Substitutions in a nanobody against a Balneolaceae thioesterase domain protein

The starting design is a nanobody that sits on a largely helical surface of its target, a putative thioesterase domain-containing protein from Balneolaceae. All structures and binding effects here are computed predictions, not measurements.

Target sequence: MTVAEAQDYIYTNIPITKAMGMKIEKLSNNEVQLSLPIDKNINHRGSAFGGSIDSLFLTTGWAFIRFLIDHYTPTPIIVGSRGETSFIKPVLTDFVSQLEMPDEVEIQKFLSTFERFGKARITLKAGIYEDDELYASFEGDYVVVKSPE

Starting nanobody: EVQLVESGGGLVQPGGSLRLSCAASGRTLSGSFVAWYRQAPGKGRELVAGIDLDDRTNYADSVKGRFTISRDNAKNTLYLQMNSLRPEDTAVYYCAALLHPEDADEDDEDGPKLYWGQGTLVTVSS

Structure prediction before any mutation:
């Protein structure tokens, strides 16, 4: 799954992401980044809207899971079961969610379980950084299942 | 009982080559994540190379282009071909396999377990 294919996939399957201007910047086994433009996602005080930050984080984890399982099924059901966001500093510019890549064993446990049983869970973390300083952080629990049909 | 037994370590000069083998018994490695890890003196254990469920290989940046991981399912054996060896490759090398319990189901909260071999020492020195 290329970045261009994944970009079309999120716009098709999560249409609000298009209205928000959400972009997939990087999507690989080594790095995952999604971005939002500040001008479409501004709050009443001139910083990034907290709901847009939440949406960016949740979709970051969703996109990574979709990327990981693309080989196993064309029709996964990916559900965020819990999300926790910390808003640390006001975000004033275009912003990027950086996934904290799980270690290889954690990824392989997730994939092996999904392949064998058609269902798996994983906890993912992400952050928004500027000049190596953390502005917001996220931890989310996801469940993925094969579509029944 | 699952057993992983490494072999092929030894002393080699810089620029040399070694091939490590990991023979598995008790369970098949086919369809499982398998990997080589290494531990240098005074350091933690690090991933060197792995084969995922899709038979895709992954390498640490420090060994990319020099090391090749492969698996022979008929012999139930994992290999690591190490070329252009450097002194910093000196470590104990461990074989690892990720295996589900034989009676696991979708509700098994423990999930698959990572099994380790005993290790084989590779020393790169003139």
């Amino acid at each position: 799954m290329t970045v261009a294919e994944a970009q079309d996939y999120i716009y098709t399957n999560i249409p609000i992401t298009k209205a928000m201007g959400m972009k997939i910047e990087k999507l690989s086994n080594n790095e995952v980044q999604l971005s939002l433009p500040i001008d479409k996602n501004i709050n009443h005080r001139g910083s990034a809207f907290g709901g847009s930050i939440d949406s960016l984080f949740l979709t970051t984890g969703w996109a990574f899971i979709r990327f990981l399982i693309d080989h196993y099924t064309p029709t996964p059901i990916i559900v965020g079961s819990r999300g926790e966001t910390s808003f640390i500093k006001p975000v004033l510019t275009d912003f990027v969610s950086q996934l904290e890549m799980p270690d290889e064993v954690e990824i392989q446990k997730f994939l092996s379980t999904f392949e064998r049983f058609g269902k798996a869970r994983i906890t993912l973390k992400a952050g928004i950084y500027e000049d190596d300083e953390l502005y917001a952080s996220f931890e989310g629990d996801y469940v993925v299942v094969k579509s029944p049909e | 009982e699952v057993q992983l037994v490494e072999s092929g370590g030894g002393l080699v000069q810089p620029g040399g080559s070694l091939r490590l083998s990991c023979a598995a018994s008790g369970r098949t490695l086919s369809g499982s994540f398998v990997a080589w890890y290494r531990q240098a003196p005074g350091k933690g254990r690090e991933l060197v190379a792995g084969i995922d469920l899709d038979d895709r290989t992954n390498y640490a940046d420090s060994v990319k282009g020099r090391f090749t991981i492969s698996r022979d399912n008929a012999k139930n054996t994992l290999y690591l071909q190490m070329n252009s060896l450097r002194p910093e490759d000196t470590a104990v090398y461990y074989c690892a396999a990720l295996l589900h319990p034989e009676d696991a189901d979708e509700d098994d909260e423990d999930g698959p377990k990572l099994y380790w071999g005993q290790g084989t020492l590779v020393t790169v020195s003139s």

Numbering is sequential along each chain, not an antibody scheme, and residues are the nanobody's unless marked as the target's. Phe33 in CDR1 rests on target Glu104 and Gln108, with framework Leu47 also meeting that glutamate. In CDR2, Leu53 lies against target Leu111 and Ser112, and Asp54 against target His71 and Tyr72. CDR3 contacts the stretch from target Val105 to Phe117 through Leu98, His100, Glu106, Pro112 and Leu114.

Each trial modifies the template, meaning the best design so far, and is compared with it.

1. What does Leu53Tyr + Asp105Thr do? Leu53 touches target Leu111 and Ser112, while Asp105 grazes target Phe117. Result: The variant is predicted to bind worse. It has no reliable pose, so neither substitution can be singled out.

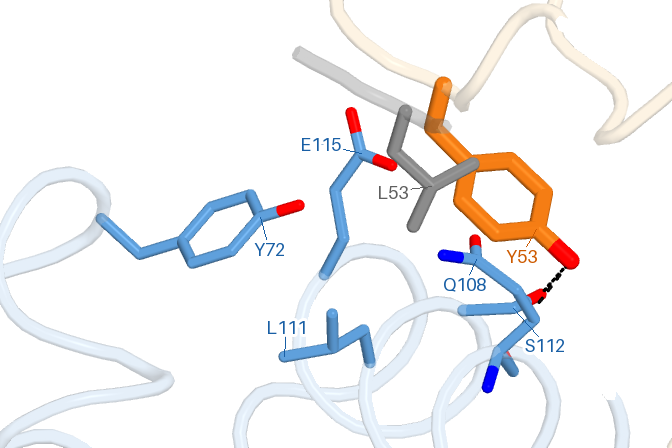
Leu53Tyr near target Leu111 and Ser112, with the old side chain gray, the new one orange and target residues blue. Here and below, any dashes link polar atoms that lie close in one sampled model; the description keeps to bonds found in a majority of the models.

2. How does His100Val fare? His100 hydrogen-bonds to target Ser112 and contacts target Thr113 and Arg116. Result: Predicted affinity decreases sharply. The pose is uncertain, but short, nonpolar valine probably cannot span the same surface.

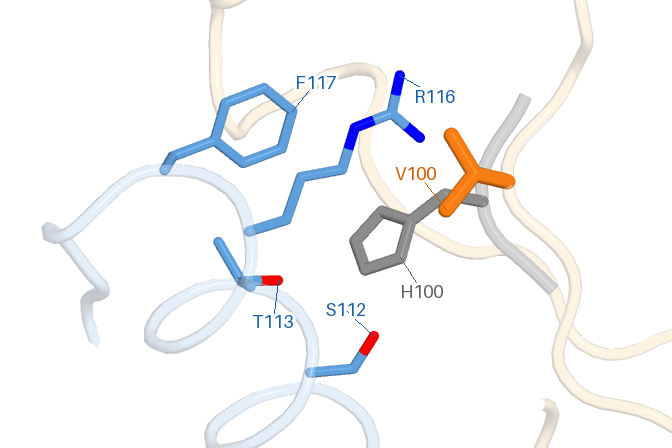
His100Val near target Ser112, Thr113 and Arg116.

3. What follows from Asp54Leu? Asp54 hydrogen-bonds to target His71 and Tyr72. Result: The substitution is predicted to be helpful and enters the template. Leucine lies against both rings without those bonds, Arg56 gains a hydrogen bond to target His71, and Phe33 leaves target Glu104. The rings may prefer a hydrocarbon surface to a short, acidic side chain.

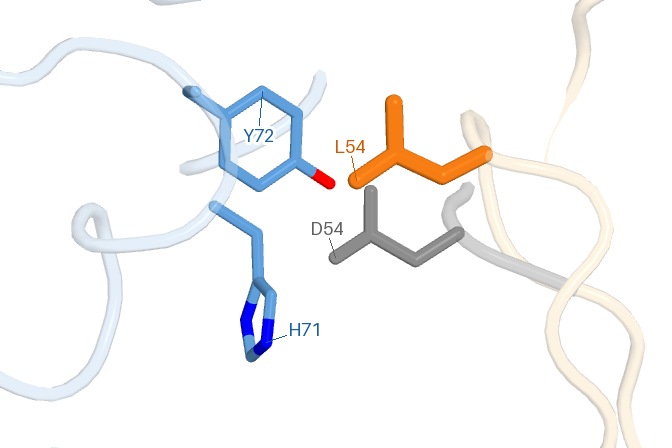
Asp54Leu beside target His71 and Tyr72.

4. What about Phe33Tyr + Pro112Tyr? Phe33 touches target Gln108, and Pro112 touches target Lys109. Result: Predicted affinity increases, and both substitutions are kept. Tyr33 contacts target Glu104 and Gln108, while Tyr112 covers target Ser112, Thr113 and Arg116. His100 loses its hydrogen bond but meets target Phe117. Glu109 replaces Glu106 against that ring and forms a salt bridge with target Lys119. Broader coverage may explain the pair's gain.

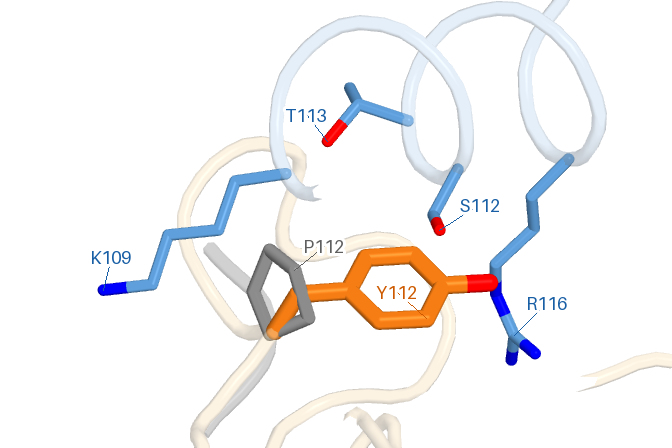
Pro112Tyr near target Lys109, Ser112, Thr113 and Arg116.

5. How does Tyr33Asn + Tyr112Leu compare? Tyr33 rests on target Glu104 and Gln108, and Tyr112 on target Ser112, Thr113 and Arg116. Result: The variant scores far below the template and cannot be placed reliably. Losing one or both rings is the likely cause.

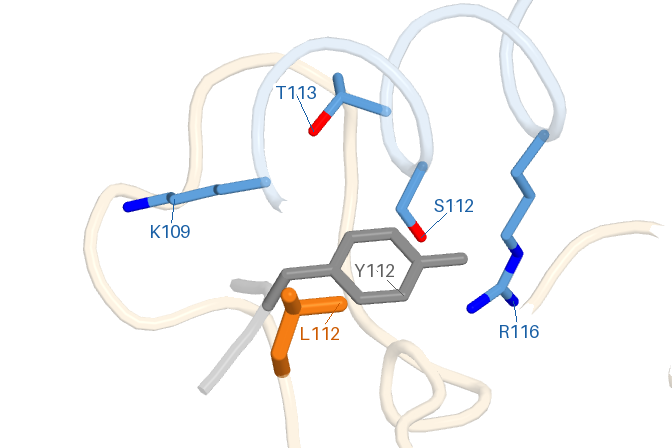
Tyr112Leu near target Ser112, Thr113 and Arg116.

6. What does Arg56Ala do? Arg56 lies against target His71 and hydrogen-bonds to it. Result: The substitution is predicted to be harmful. Alanine makes no lasting contact, and a new salt bridge from Glu109 to target Arg121 apparently fails to compensate.

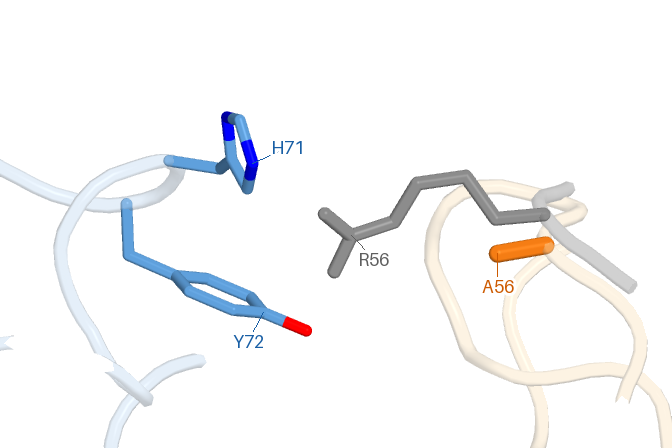
Arg56Ala beside target His71 and Tyr72.

7. What happens with Asp52Glu + Tyr112Gly? Asp52 brushes target Gln108, while Tyr112 covers target Ser112, Thr113 and Arg116. Result: The pair is predicted to bind much worse, with no dependable pose. Glycine removes the ring and may loosen CDR3, though Glu52 could also contribute.

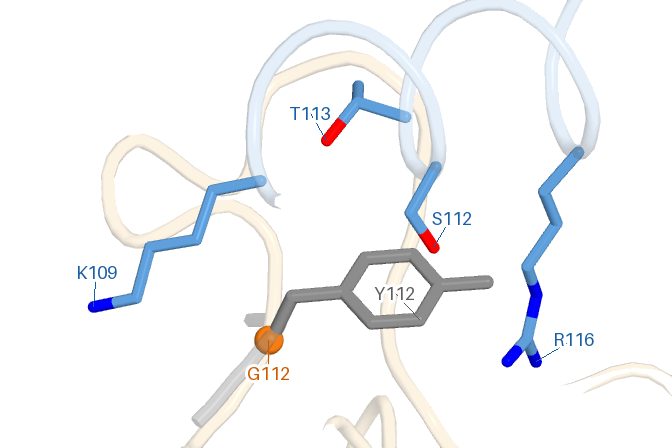
Tyr112Gly near target Ser112, Thr113 and Arg116.

8. How does Tyr112Ser fare, replacing the same ring on target Ser112, Thr113 and Arg116? Result: Predicted affinity decreases steeply, and the pose is uncertain. This single substitution shows that Tyr112 matters. Serine retains a hydroxyl, so the ring's reach and breadth are probably what is missed.

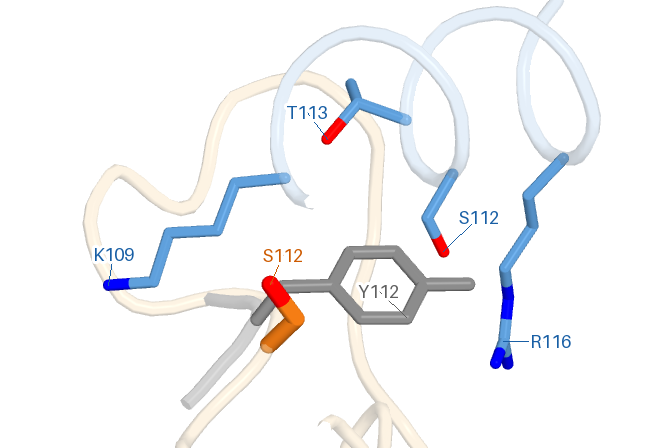
Tyr112Ser near target Ser112, Thr113 and Arg116.

9. What about Leu54Gln + Asp107Met? Leu54 contacts target His71 and Tyr72, and Asp107 skims target Phe117. Result: The variant scores below the template. Gln54 keeps only target Tyr72, Met107 stays peripheral, and Glu109 loses its salt bridge to target Lys119. Either lost contact could be responsible.

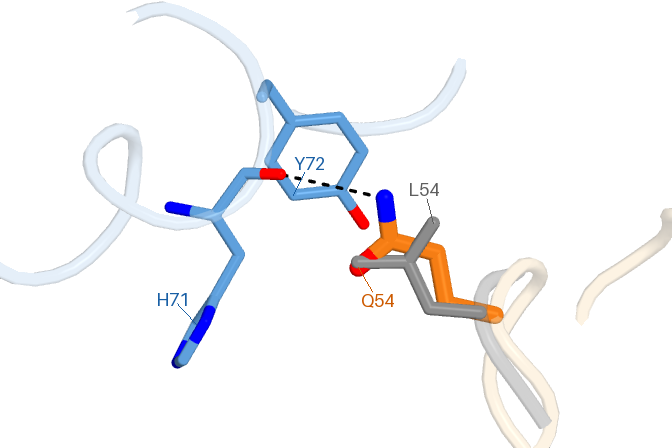
Leu54Gln beside target His71 and Tyr72.

10. What follows from Leu54Arg + His100Tyr? Leu54 touches target His71 and Tyr72, and His100 touches target Arg116 and Phe117. Result: The variant is predicted to bind better and becomes the template. Arg54 lies on target Tyr72, hydrogen-bonds to the backbone of target His71 and forms a salt bridge with target Glu115. Tyr100 keeps histidine's partners. Arginine's hydrocarbon stem and charged tip plausibly help, but its effect is not isolated.

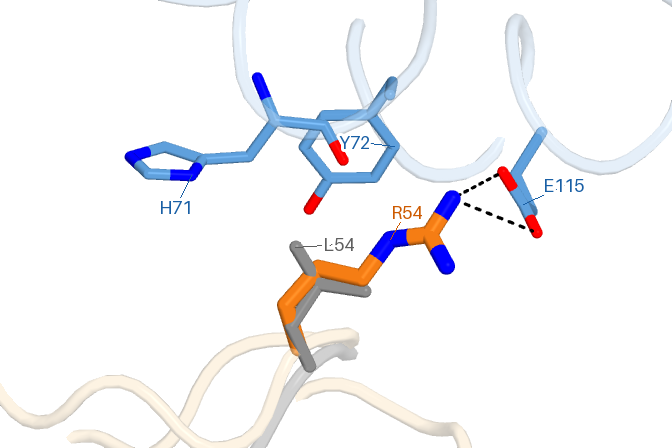
Leu54Arg near target His71, Tyr72 and Glu115.

11. How does Leu98His + Asp108His compare? Leu98 sits against target Gln108 and Lys109, while Asp108 grazes target Phe117. Result: The pair is predicted to be very harmful. No trustworthy pose emerges. Polar histidine may disrupt leucine's packing, although His108 could share the blame.

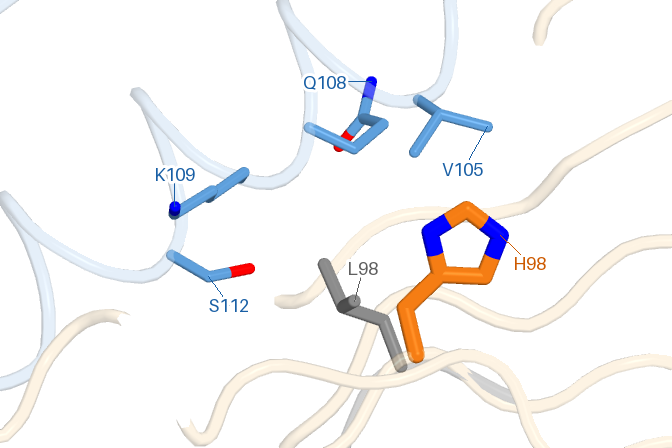
Leu98His near target Gln108 and Lys109.

12. What does Tyr33Thr + Arg56Ser do? Tyr33 contacts target Glu104 and Gln108, and Arg56 hydrogen-bonds to target His71. Result: Predicted affinity decreases greatly, leaving the placement unclear. Both side chains become shorter and may no longer reach their partners.

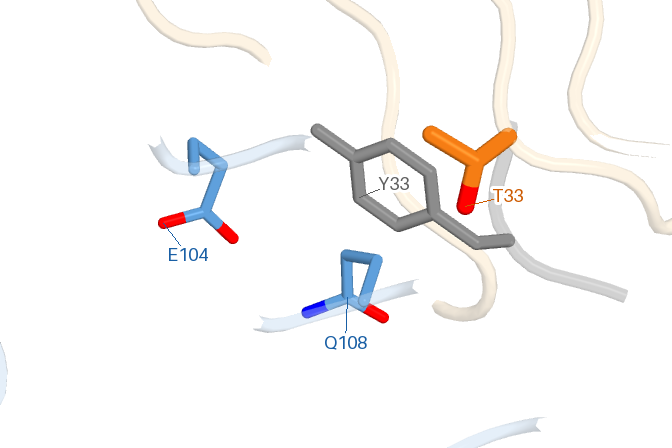
Tyr33Thr beside target Glu104 and Gln108.

13. What happens with Asp52Asn + Glu109Asp? Asp52 brushes target Tyr72 and Gln108, while Glu109 touches target Phe117 and pairs with target Lys119. Result: The variant is predicted to bind worse. Asn52 gains a hydrogen bond to target Tyr72 and Asn58 meets target Glu104, but Leu53 leaves target Tyr72 and Ser112. Asp109 holds no steady contact, suggesting that the same charge on a shorter chain cannot sustain the salt bridge.

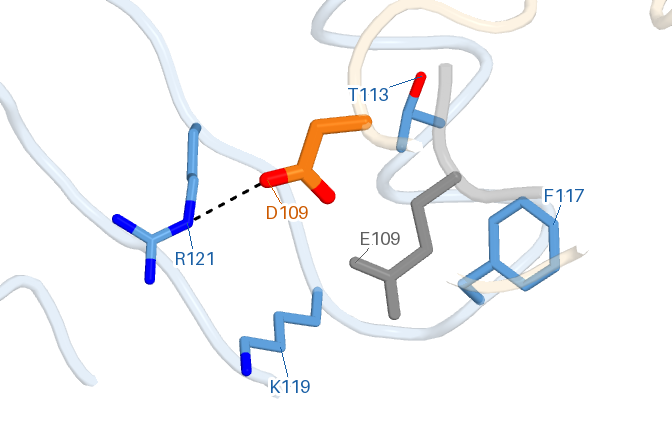
Glu109Asp near target Phe117, Lys119 and Arg121.

14. How does Tyr33Phe fare, where Tyr33 rests on target Glu104 and Gln108? Result: The substitution is predicted to be harmless, scoring about the same, and the template keeps Tyr33. Phenylalanine preserves both contacts, so the hydroxyl appears dispensable. This indirectly points to Pro112Tyr as the main contributor in trial 4.

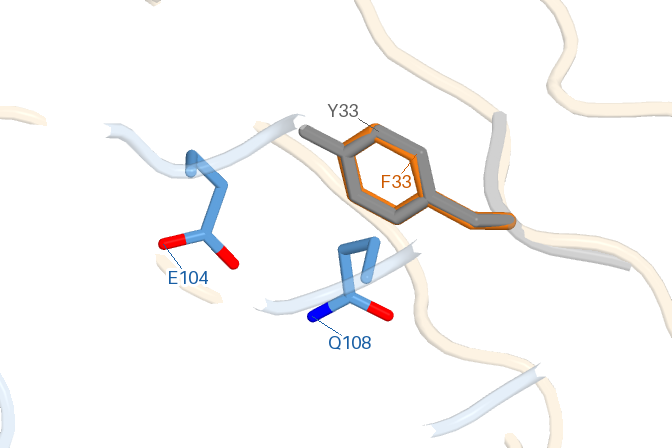
Tyr33Phe beside target Glu104 and Gln108.

15. What about Asp52Tyr + Asp108Ile? Asp52 only skims target Tyr72 and Gln108, as Asp108 does target Phe117. Result: The variant scores far below the template. Tyr52 hydrogen-bonds to target Glu104, and Ile108 contacts target Thr113, Phe117, Lys119 and Arg121, while Glu109 leaves target Phe117. The contacts are mostly gains and do not explain the drop.

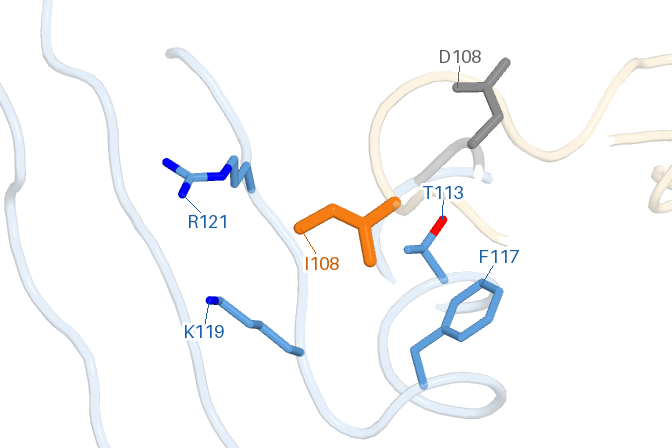
Asp108Ile near target Phe117, Lys119 and Arg121, with the old binder laid onto the new pose.

16. What does Tyr100Arg do? Tyr100 lies against target Arg116 and Phe117. Result: Predicted affinity is essentially unchanged, and Tyr100 stays. Arginine keeps both contacts despite bringing a positive charge close to target Arg116, suggesting that reach matters more here than a ring.

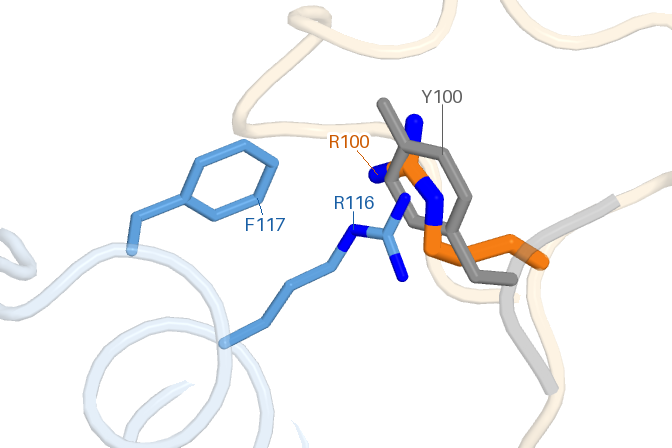
Tyr100Arg beside target Arg116 and Phe117.

17. How does Arg56Leu + Glu106Trp compare? Arg56 hydrogen-bonds to target His71, and Glu106 lightly touches target Phe117. Result: The pair is predicted to bind much worse and has no reliable pose. Leucine cannot supply that hydrogen bond, and tryptophan may crowd CDR3, but their effects cannot be separated.

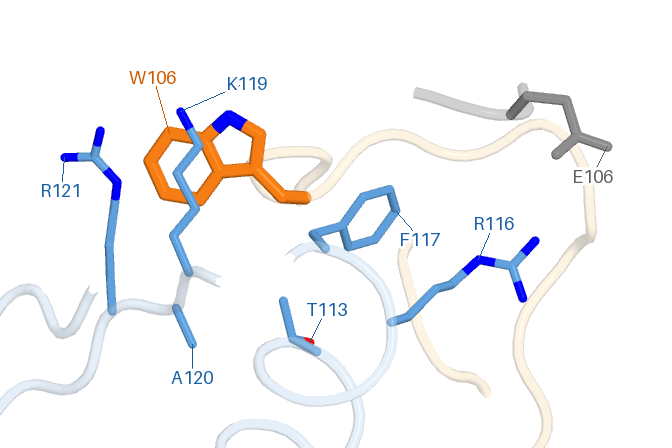
Glu106Trp near target Arg116, Phe117 and Lys119, with the variant laid onto the template's pose.

18. What follows from Tyr33Ile, replacing the ring on target Glu104 and Gln108? Result: The substitution is predicted to be strongly harmful. The pose is uncertain, but since phenylalanine is tolerated, this site probably needs a flat ring more than hydrophobicity alone.

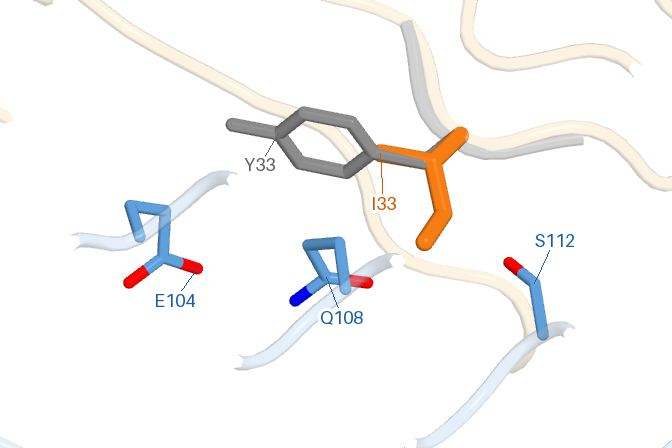
Tyr33Ile near target Glu104 and Gln108, with the variant laid onto the template's pose.

The best design is the template from trial 10, carrying Phe33Tyr + Asp54Arg + His100Tyr + Pro112Tyr. It is predicted to bind far better than the start, and its interface is modelled with moderate confidence.

Final nanobody: EVQLVESGGGLVQPGGSLRLSCAASGRTLSGSYVAWYRQAPGKGRELVAGIDLRDRTNYADSVKGRFTISRDNAKNTLYLQMNSLRPEDTAVYYCAALLYPEDADEDDEDGYKLYWGQGTLVTVSS

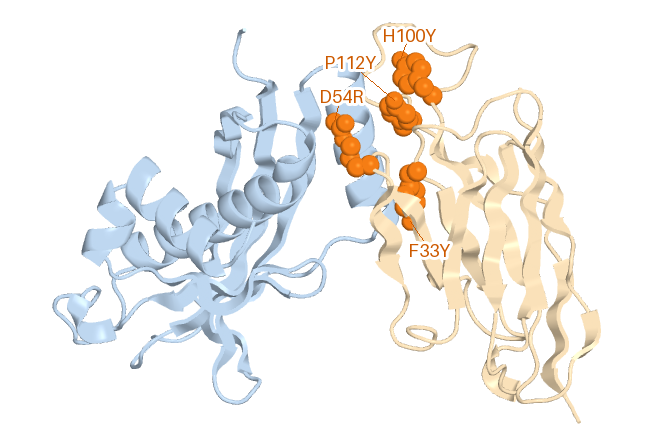
The final complex, with the target pale blue, the nanobody pale orange and side chains that differ from the start as orange spheres.

Against this target, the predictions favor two aromatic anchors: tyrosine or phenylalanine at nanobody position 33, on target Glu104 and Gln108, and Tyr112, across target Ser112, Thr113 and Arg116. Position 100 suits a large side chain, such as tyrosine or arginine, that reaches target Arg116 and Phe117. Leu47, Leu53, Leu98 and Leu114 supply further packing, though none is tested alone.

Long charged side chains are favored around these anchors: Arg56 at target His71, Arg54 at target Tyr72 and Glu115, and Glu109 at target Lys119. Support for the last two comes only from paired substitutions.

The predictions argue against removing the rings at 33 and 112, placing valine at 100, or shortening Arg56 or Glu109. Every variant that alters a peripheral acidic residue, at 52 or 105 to 108, also scores below its template, although always with a second substitution present. These residues seem best retained, even where a bulkier replacement adds contacts.